# Mutating a minibinder against MraZ

The target is the transcriptional regulator MraZ from an Alphaproteobacteria bacterium.

Target sequence: MSLFLSTFVNRIDAKGRVSVPGAFRAALADRAAPGVSAGVVLMRSPVHAALEGFAPAMMDEIAARLDQFPLFSPEQDHLAAATFGECVALGFDAQGRIGLPAELAAHAQITDTVAFVGMGRKFQMWNPQRWSGQRDAASKAVKAQGLTLPKVP

Starting binder: SELGELIKETASYVRTEDEAKKAGWLVTLILIYYDPKGNASPEDRAQYEEAVAGLKAFLEELKAKAAAAQ

Co-folded model of the target and the binder:
Amino acid sequence: MSLFLSTFVNRIDAKGRVSVPGAFRAALADRAAPGVSAGVVLMRSPVHAALEGFAPAMMDEIAARLDQFPLFSPEQDHLAAATFGECVALGFDAQGRIGLPAELAAHAQITDTVAFVGMGRKFQMWNPQRWSGQRDAASKAVKAQGLTLPKVP
Amino acid sequence: SELGELIKETASYVRTEDEAKKAGWLVTLILIYYDPKGNASPEDRAQYEEAVAGLKAFLEELKAKAAAAQ
Repeated sequence: MSLFLSTFVNRIDAKGRVSVPGAFRAALADRAAPGVSAGVVLMRSPVHAALEGFAPAMMDEIAARLDQFPLFSPEQDHLAAATFGECVALGFDAQGRIGLPAELAAHAQITDTVAFVGMGRKFQMWNPQRWSGQRDAASKAVKAQGLTLPKVP
Repeated sequence: SELGELIKETASYVRTEDEAKKAGWLVTLILIYYDPKGNASPEDRAQYEEAVAGLKAFLEELKAKAAAAQ
């Protein structure tokens, strides 16, 4: 199963579309069911002004893994609904572009360029200048405190 | 399970739709790296542990809000 690796920066066009890097499209296609067009799922990151991206088949895995936990209460049902209700499924056009919804772009503070950051089983989309600052801050924190931080590709 | 209890406890402290959405996103990150078969790479295990720490931190925030509202 192909992984999302490396970092790529692409421009958003005048219609709000952005090319997903070819390596990431290949990884998404590798995860697609036979005969099903590849796509991508995006959601807002809970910890960064960024987006989380993954294969649609990962949603099926997430649902199956969640079903392993007994969800007996209205509160747990509400969390499940909130989880899946925040995900946006997007398809590629003939040039491998997605239309980035304005509310997602706003959350990530994305205007004209996007950094696509591979994270192995998922990727992230960032404002490129903010990604540079986040990478530098994470590097300094690990060095200064000896903490294990989320991986930066 | 310990993760199941964390999810259940967090759900019991959620009061608003924004809190439910954030909790749901944090659970999603945990489940991306969750491997009950024990085959996770060290890198995937580290990502899982960091995501679990994020949900625990959010639970502590919710508990603090609940205490301040009394």

All structures and binding changes here are computed predictions, not experimental observations.

## I32->Q

Suppose only mutations that improve predicted binding are worth keeping. Does I32->Q qualify?

Result: It doesn't; predicted binding goes down. In the binder's second helix, I32 lies against target F54, M58 and K122, with a backbone hydrogen bond to R65. The glutamine variant cannot be placed reliably, perhaps because a polar amide suits this largely greasy patch poorly.

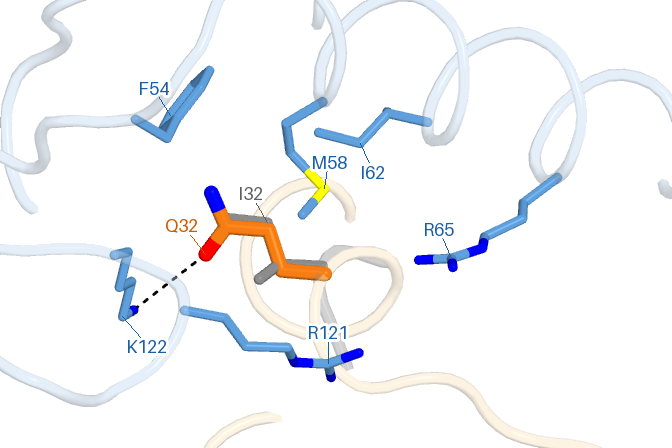
I32->Q near target F54, M58 and R65, with the old side chain gray, the new one orange and target residues blue. Only one of the repeated predictions is pictured each time, with dashes for its possible hydrogen bonds; only those that persist from model to model count as bonds in the text.

## A11->M

True or false: the A11->M variant is predicted to bind less tightly than the parent sequence.

Result: False; it is predicted to bind more tightly. In the first helix, alanine touches target E75, Q76 and L79. Methionine keeps E75 and L79, plausibly covering the leucine better, while binder V27 gains target L79 and binder T28 gains target F54. M11 joins the parent sequence.

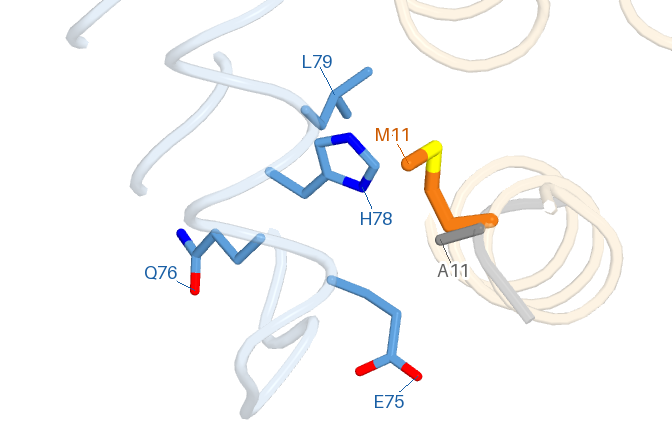
A11->M beside target E75, Q76 and L79.

## D44->Q

Quick check on D44->Q: predicted gain, loss, or wash?

Result: Loss. Either side chain at this third-helix position rests against target R121. Aspartate formed a salt bridge there in the starting design, so giving up its negative charge may be the cost.

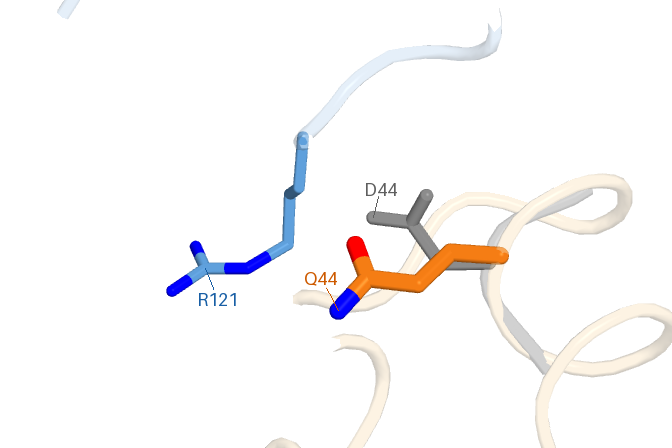
D44->Q beside target R121.

## G24->R, I32->Y, Y34->I and E50->W

Do G24->R, I32->Y, Y34->I and E50->W together qualify as a predicted improvement?

Result: They don't; predicted binding falls sharply. In the parent sequence, G24 grazes target L79 and T83, I32 meets F54, M58 and I62, loop residue Y34 meets R65 and F69, and E50 has no steady partner. The variant yields no trustworthy arrangement, and no single mutation can be blamed.

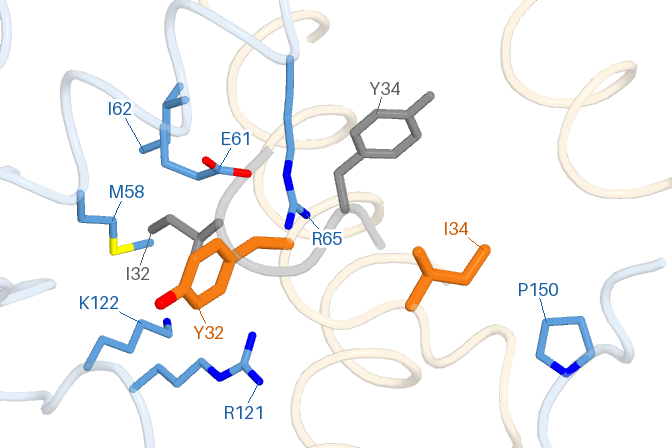
I32->Y and Y34->I near target M58, I62 and R65.

## K21->L

True or false: K21->L weakens modelled binding.

Result: False; modelled binding is roughly equal. Second-helix K21 forms a salt bridge with target E86. Leucine loses that but touches both A82 and E86, so nonpolar contact may compensate. The parent sequence keeps K21.

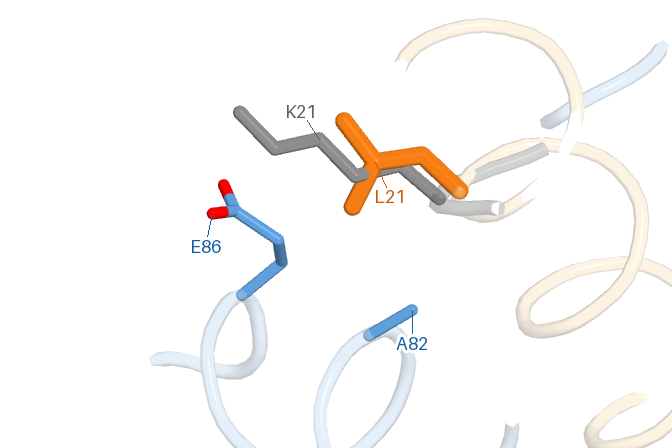
K21->L beside target A82 and E86.

## G4->A

Is G4->A a predicted gain, loss, or wash?

Result: Loss. First-helix G4 only brushes target F69 and L71. Alanine settles against F69, as do binder I7 and L31. These added contacts do not explain the decline.

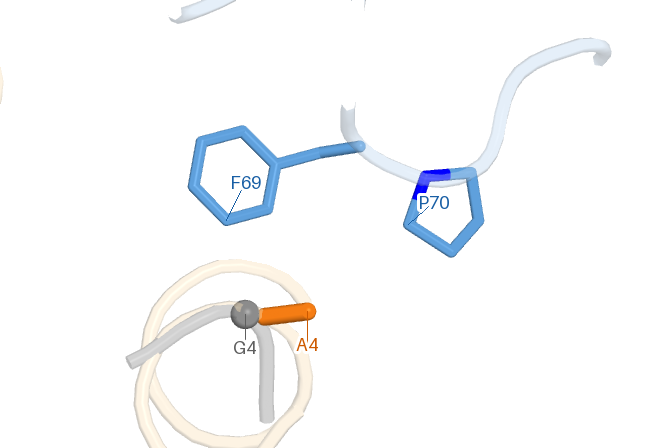
G4->A beside target F69 and P70.

## G4->K, A23->K, L26->M and E50->R

If only predicted gains count, does combining G4->K, A23->K, L26->M and E50->R qualify?

Result: It doesn't; predicted binding drops steeply, with no dependable placement. Beforehand, G4 skims target F69 and L71, A23 skims L79, L26 rests on P46, and E50 makes no lasting contact. Lysines beside nonpolar residues could be the trouble, but the effects are inseparable.

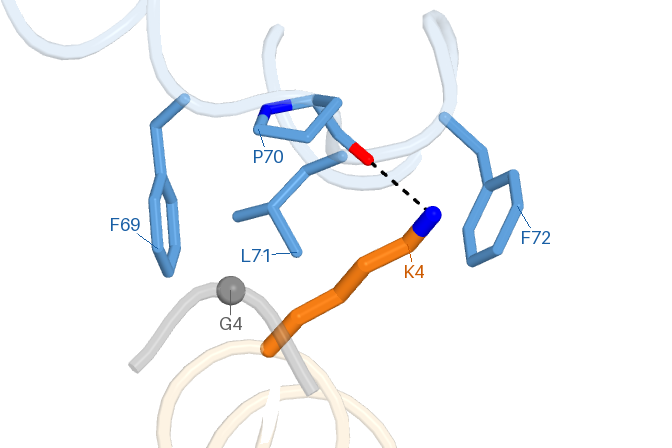
G4->K near target F69, L71 and F72.

## K21->A

True or false: the K21->A variant is expected to bind less tightly than the parent sequence.

Result: True, it is expected to bind less tightly. The salt bridge to target E86 disappears, alanine hardly reaches A82, and binder T28 loses target F54. Since leucine is tolerated, side-chain reach may matter more here than charge.

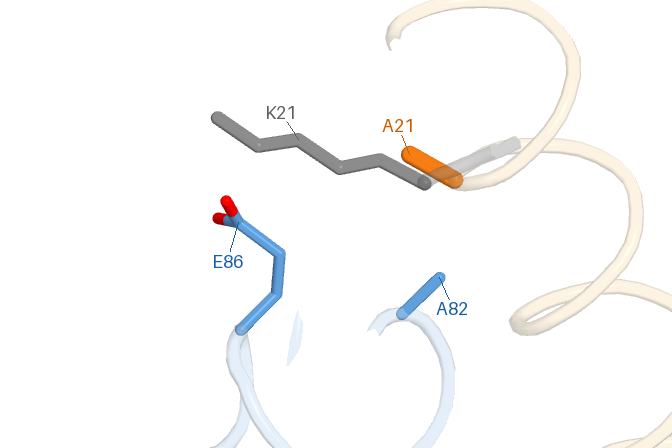
K21->A beside target A82 and E86.

## G24->D

Quick check on G24->D: gain, loss, or wash in the model?

Result: A large loss. Second-helix G24 lightly touches target L79 and T83, and the aspartate variant finds no convincing fit. There is probably little room for a side chain, particularly a charged one.

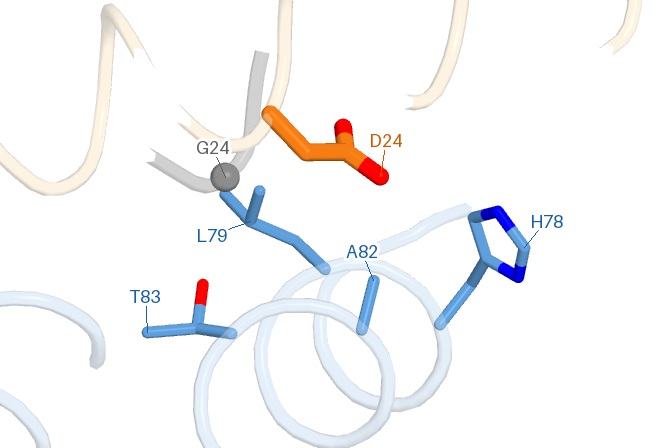
G24->D near target L79, A82 and T83.

## L3->M, A20->V, K21->F and L31->V

Does the set L3->M, A20->V, K21->F and L31->V earn a place by improving predicted binding?

Result: It doesn't; predicted binding is flat. The binder shifts, and F21 trades the salt bridge for a spread across target M43, R44, P46, T83 and E86. Meanwhile, M3 loses target F69, V20 leaves H78 to graze L79 and A82, and V31 keeps R65 but loses I62 and L66. Gains and losses may cancel.

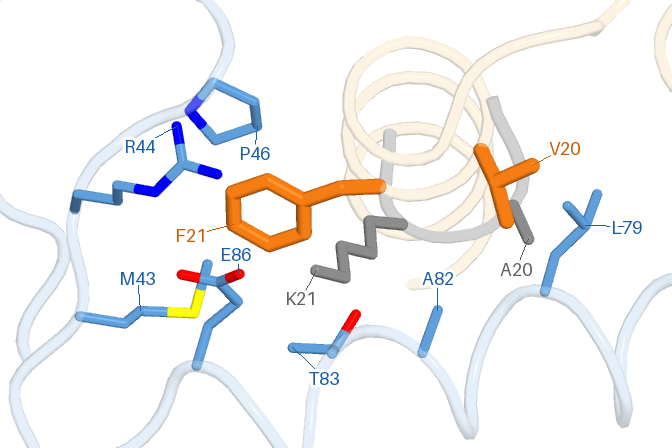
K21->F and A20->V near target M43, P46, A82 and E86.

## W25->M

True or false: W25->M loosens predicted binding.

Result: False; predicted binding is much tighter. Both side chains at this second-helix position contact target M43, R44, P46 and E86, and binder I32 now also reaches target K122. The partners alone hardly explain so large a gain; flexible methionine may fit where the rigid indole crowds. M25 is carried forward.

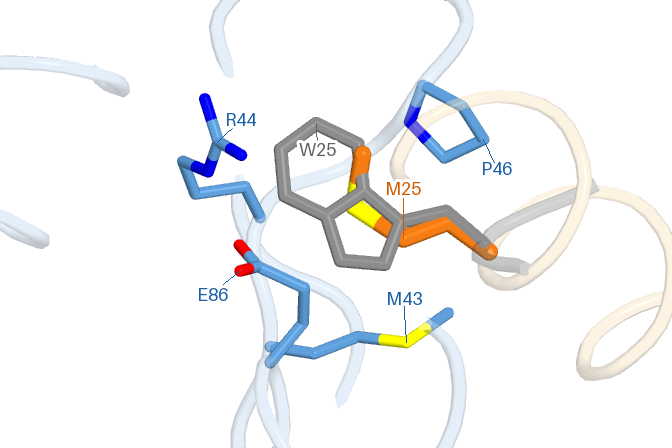
W25->M among target M43, R44, P46 and E86.

## Q47->H

What does the model make of Q47->H: gain, loss, or wash?

Result: Wash. Third-helix Q47 scarcely touches target M119. Histidine lies against it, and binder I32 adds a backbone hydrogen bond to target R121, without evident benefit. The parent sequence is unchanged.

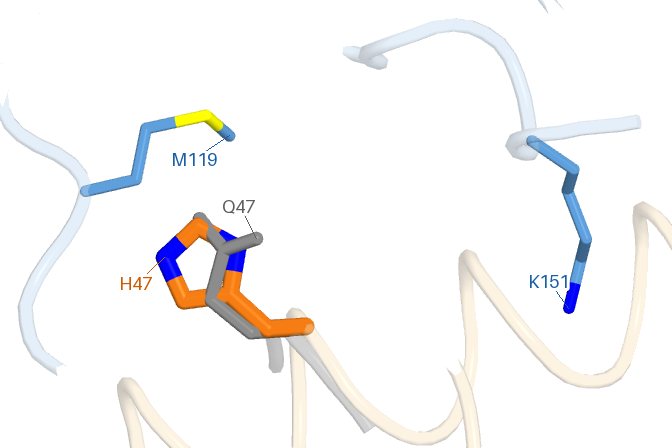
Q47->H near target M119 and K151.

## A20->L, T28->I, Q47->H and G54->F

With room only for predicted improvements, do A20->L, T28->I, Q47->H and G54->F together qualify?

Result: They qualify; predicted binding goes up. In the second helix, L20 extends alanine's contact with target H78 to L79 and A82, while I28 adds I62 and T83 to threonine's partners, M43 and F54. In the third, H47 meets target M119, and binder F54 reaches target V47 where glycine had no steady contact. Broader nonpolar coverage plausibly helps, though no mutation can take sole credit. All enter the parent sequence.

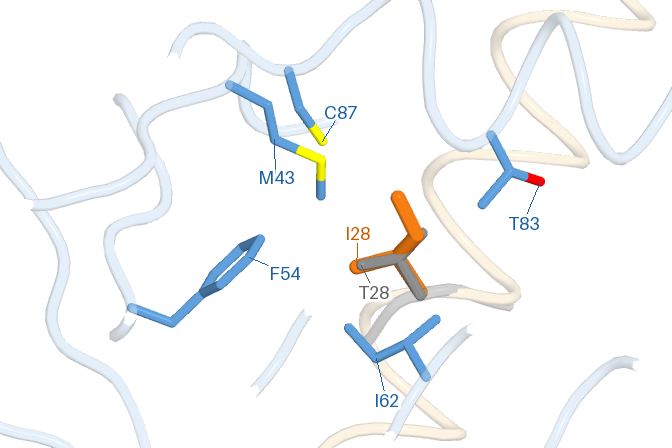
T28->I among target M43, F54, I62 and T83.

## G4->A in the updated parent sequence

True or false: G4->A now lowers predicted binding.

Result: False; predicted binding is roughly equal. Alanine again firms up glycine's faint contact with target F69, and again brings no gain. Its earlier cost may depend on the surrounding sequence. G4 stays.

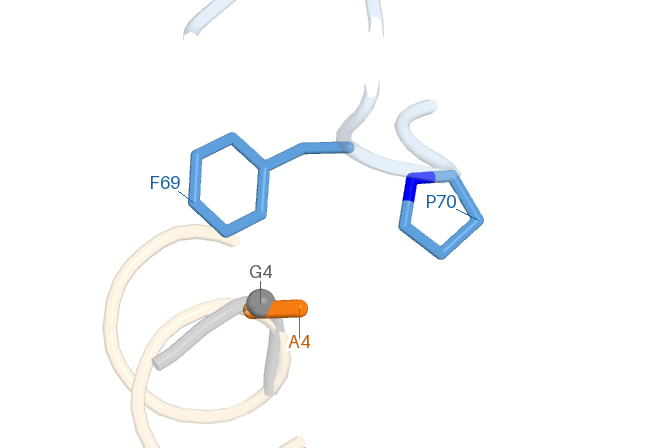
G4->A next to target F69 and P70.

## G4->A, L20->K, I32->L and F54->S

Quick check on G4->A, L20->K, I32->L and F54->S together: predicted gain, loss, or wash?

Result: Loss. A4 touches target F69, but K20 gives up H78, L79 and A82, and S54 only grazes V47. L32 retains most of isoleucine's partners, with a backbone hydrogen bond to target R121 instead of R65. Reduced nonpolar contact is a plausible cause, though no mutation is isolated.

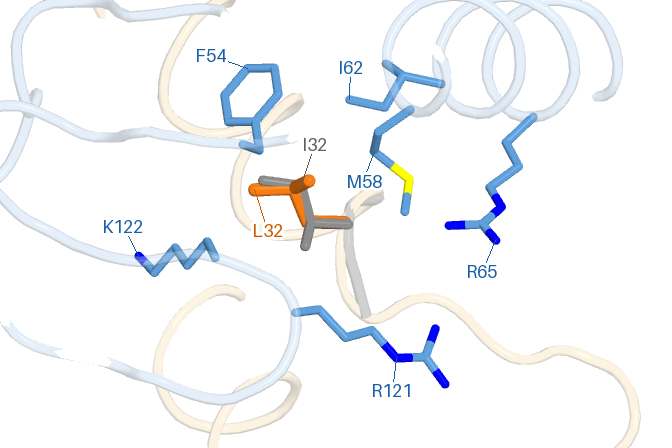
I32->L among target F54, M58, I62 and R65.

## Y34->W

Does Y34->W clear the bar of improving predicted binding?

Result: It doesn't; predicted binding is flat. The larger ring keeps this loop position's contacts with target R65 and F69 and adds Q68, while binder I32 loses target I62. Extra aromatic surface seems to buy nothing, so Y34 stays.

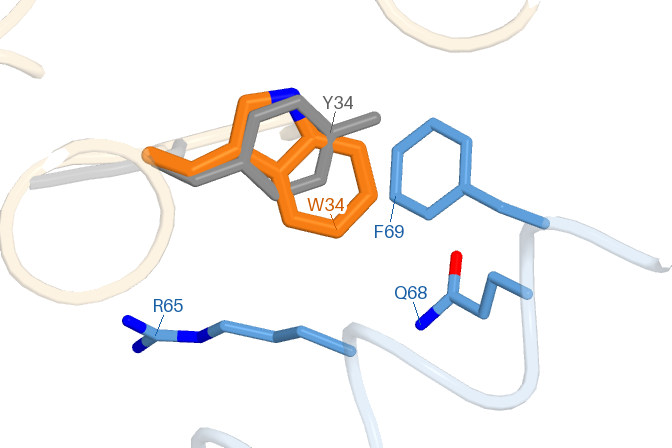
Y34->W beside target R65, Q68 and F69.

## L20->Q

True or false: the L20->Q variant is modelled to bind less tightly than the parent sequence.

Result: False; modelled binding is about equal. Glutamine keeps target H78 and A82 but loses L79, suggesting that this site does not require a hydrophobic residue. L20 is retained.

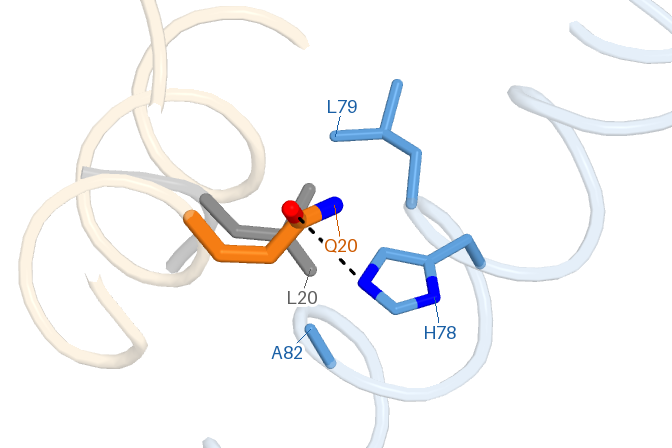
L20->Q beside target H78, L79 and A82.

## M11->W, G24->Y, L26->F and I32->W

Are M11->W, G24->Y, L26->F and I32->W together a predicted gain, loss, or wash?

Result: A large loss. W11 leaves target E75 and L79 for F72, Y24 presses on T83, F26 keeps P46, and W32 loses target F54. Binder L20 also loses target H78 and A82, and binder M25 loses E86. Collectively, the bulky rings may prevent close seating.

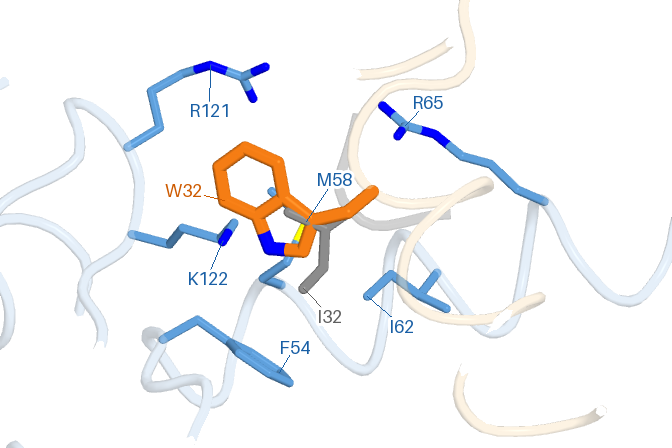
I32->W near target F54, M58, I62 and K122.

## Y34->F

If a variant must raise predicted binding, does Y34->F qualify?

Result: It doesn't; predicted binding is flat. Phenylalanine keeps target R65 and F69 and adds a backbone hydrogen bond to R65, while binder I32 loses target I62. The tyrosine hydroxyl appears dispensable, but the parent sequence stays as it is.

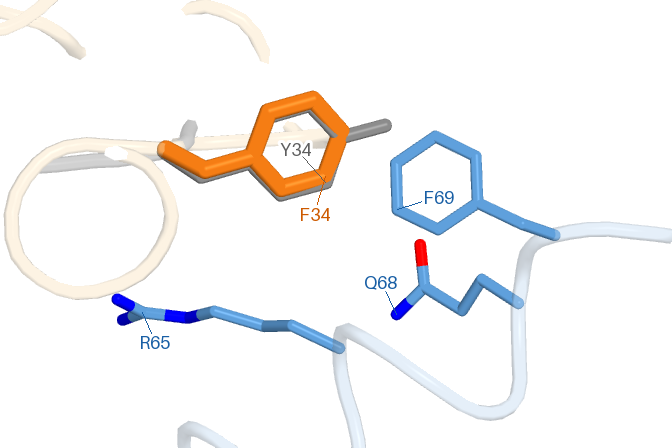
Y34->F beside target R65, Q68 and F69.

## The resulting design

The best design carries A11->M, A20->L, W25->M, T28->I, Q47->H and G54->F. It is predicted to bind far better than the starting binder, with a confidently modelled interface.

Final binder: SELGELIKETMSYVRTEDELKKAGMLVILILIYYDPKGNASPEDRAHYEEAVAFLKAFLEELKAKAAAAQ

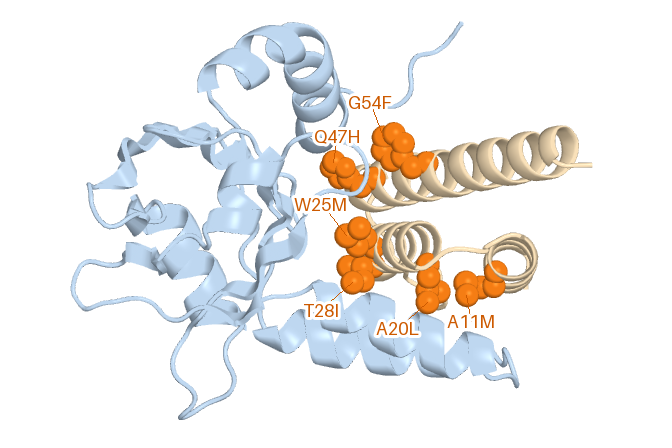
The whole complex, with the target pale blue, the binder pale orange and side chains that differ from the start as orange spheres.

## What MraZ wants from a binder

The predictions favor an interface carried by the binder's second helix, with mostly aliphatic side chains. Methionine is much preferred to tryptophan at position 25, against target M43, R44, P46 and E86. Binder I28, L29, L31 and I32 cover the surface around target M43, F54, M58, I62 and L66, although I28 is tested only in combination. Binder Y33 hydrogen-bonds to the backbone of target M119.

Around this core, the predictions favor methionine at binder position 11 against target L79, aspartate at 44 beside target R121, and lysine or leucine over alanine at 21. Position 34 accepts tyrosine, phenylalanine or tryptophan, and position 20 accepts leucine or glutamine.

They argue against glutamine at binder position 32, several bulky aromatics added at once, and replacing G24: every variant that does so fares far worse, though only aspartate is tested alone. Extra contact at positions 4, 34 or 47 brings no predicted gain by itself.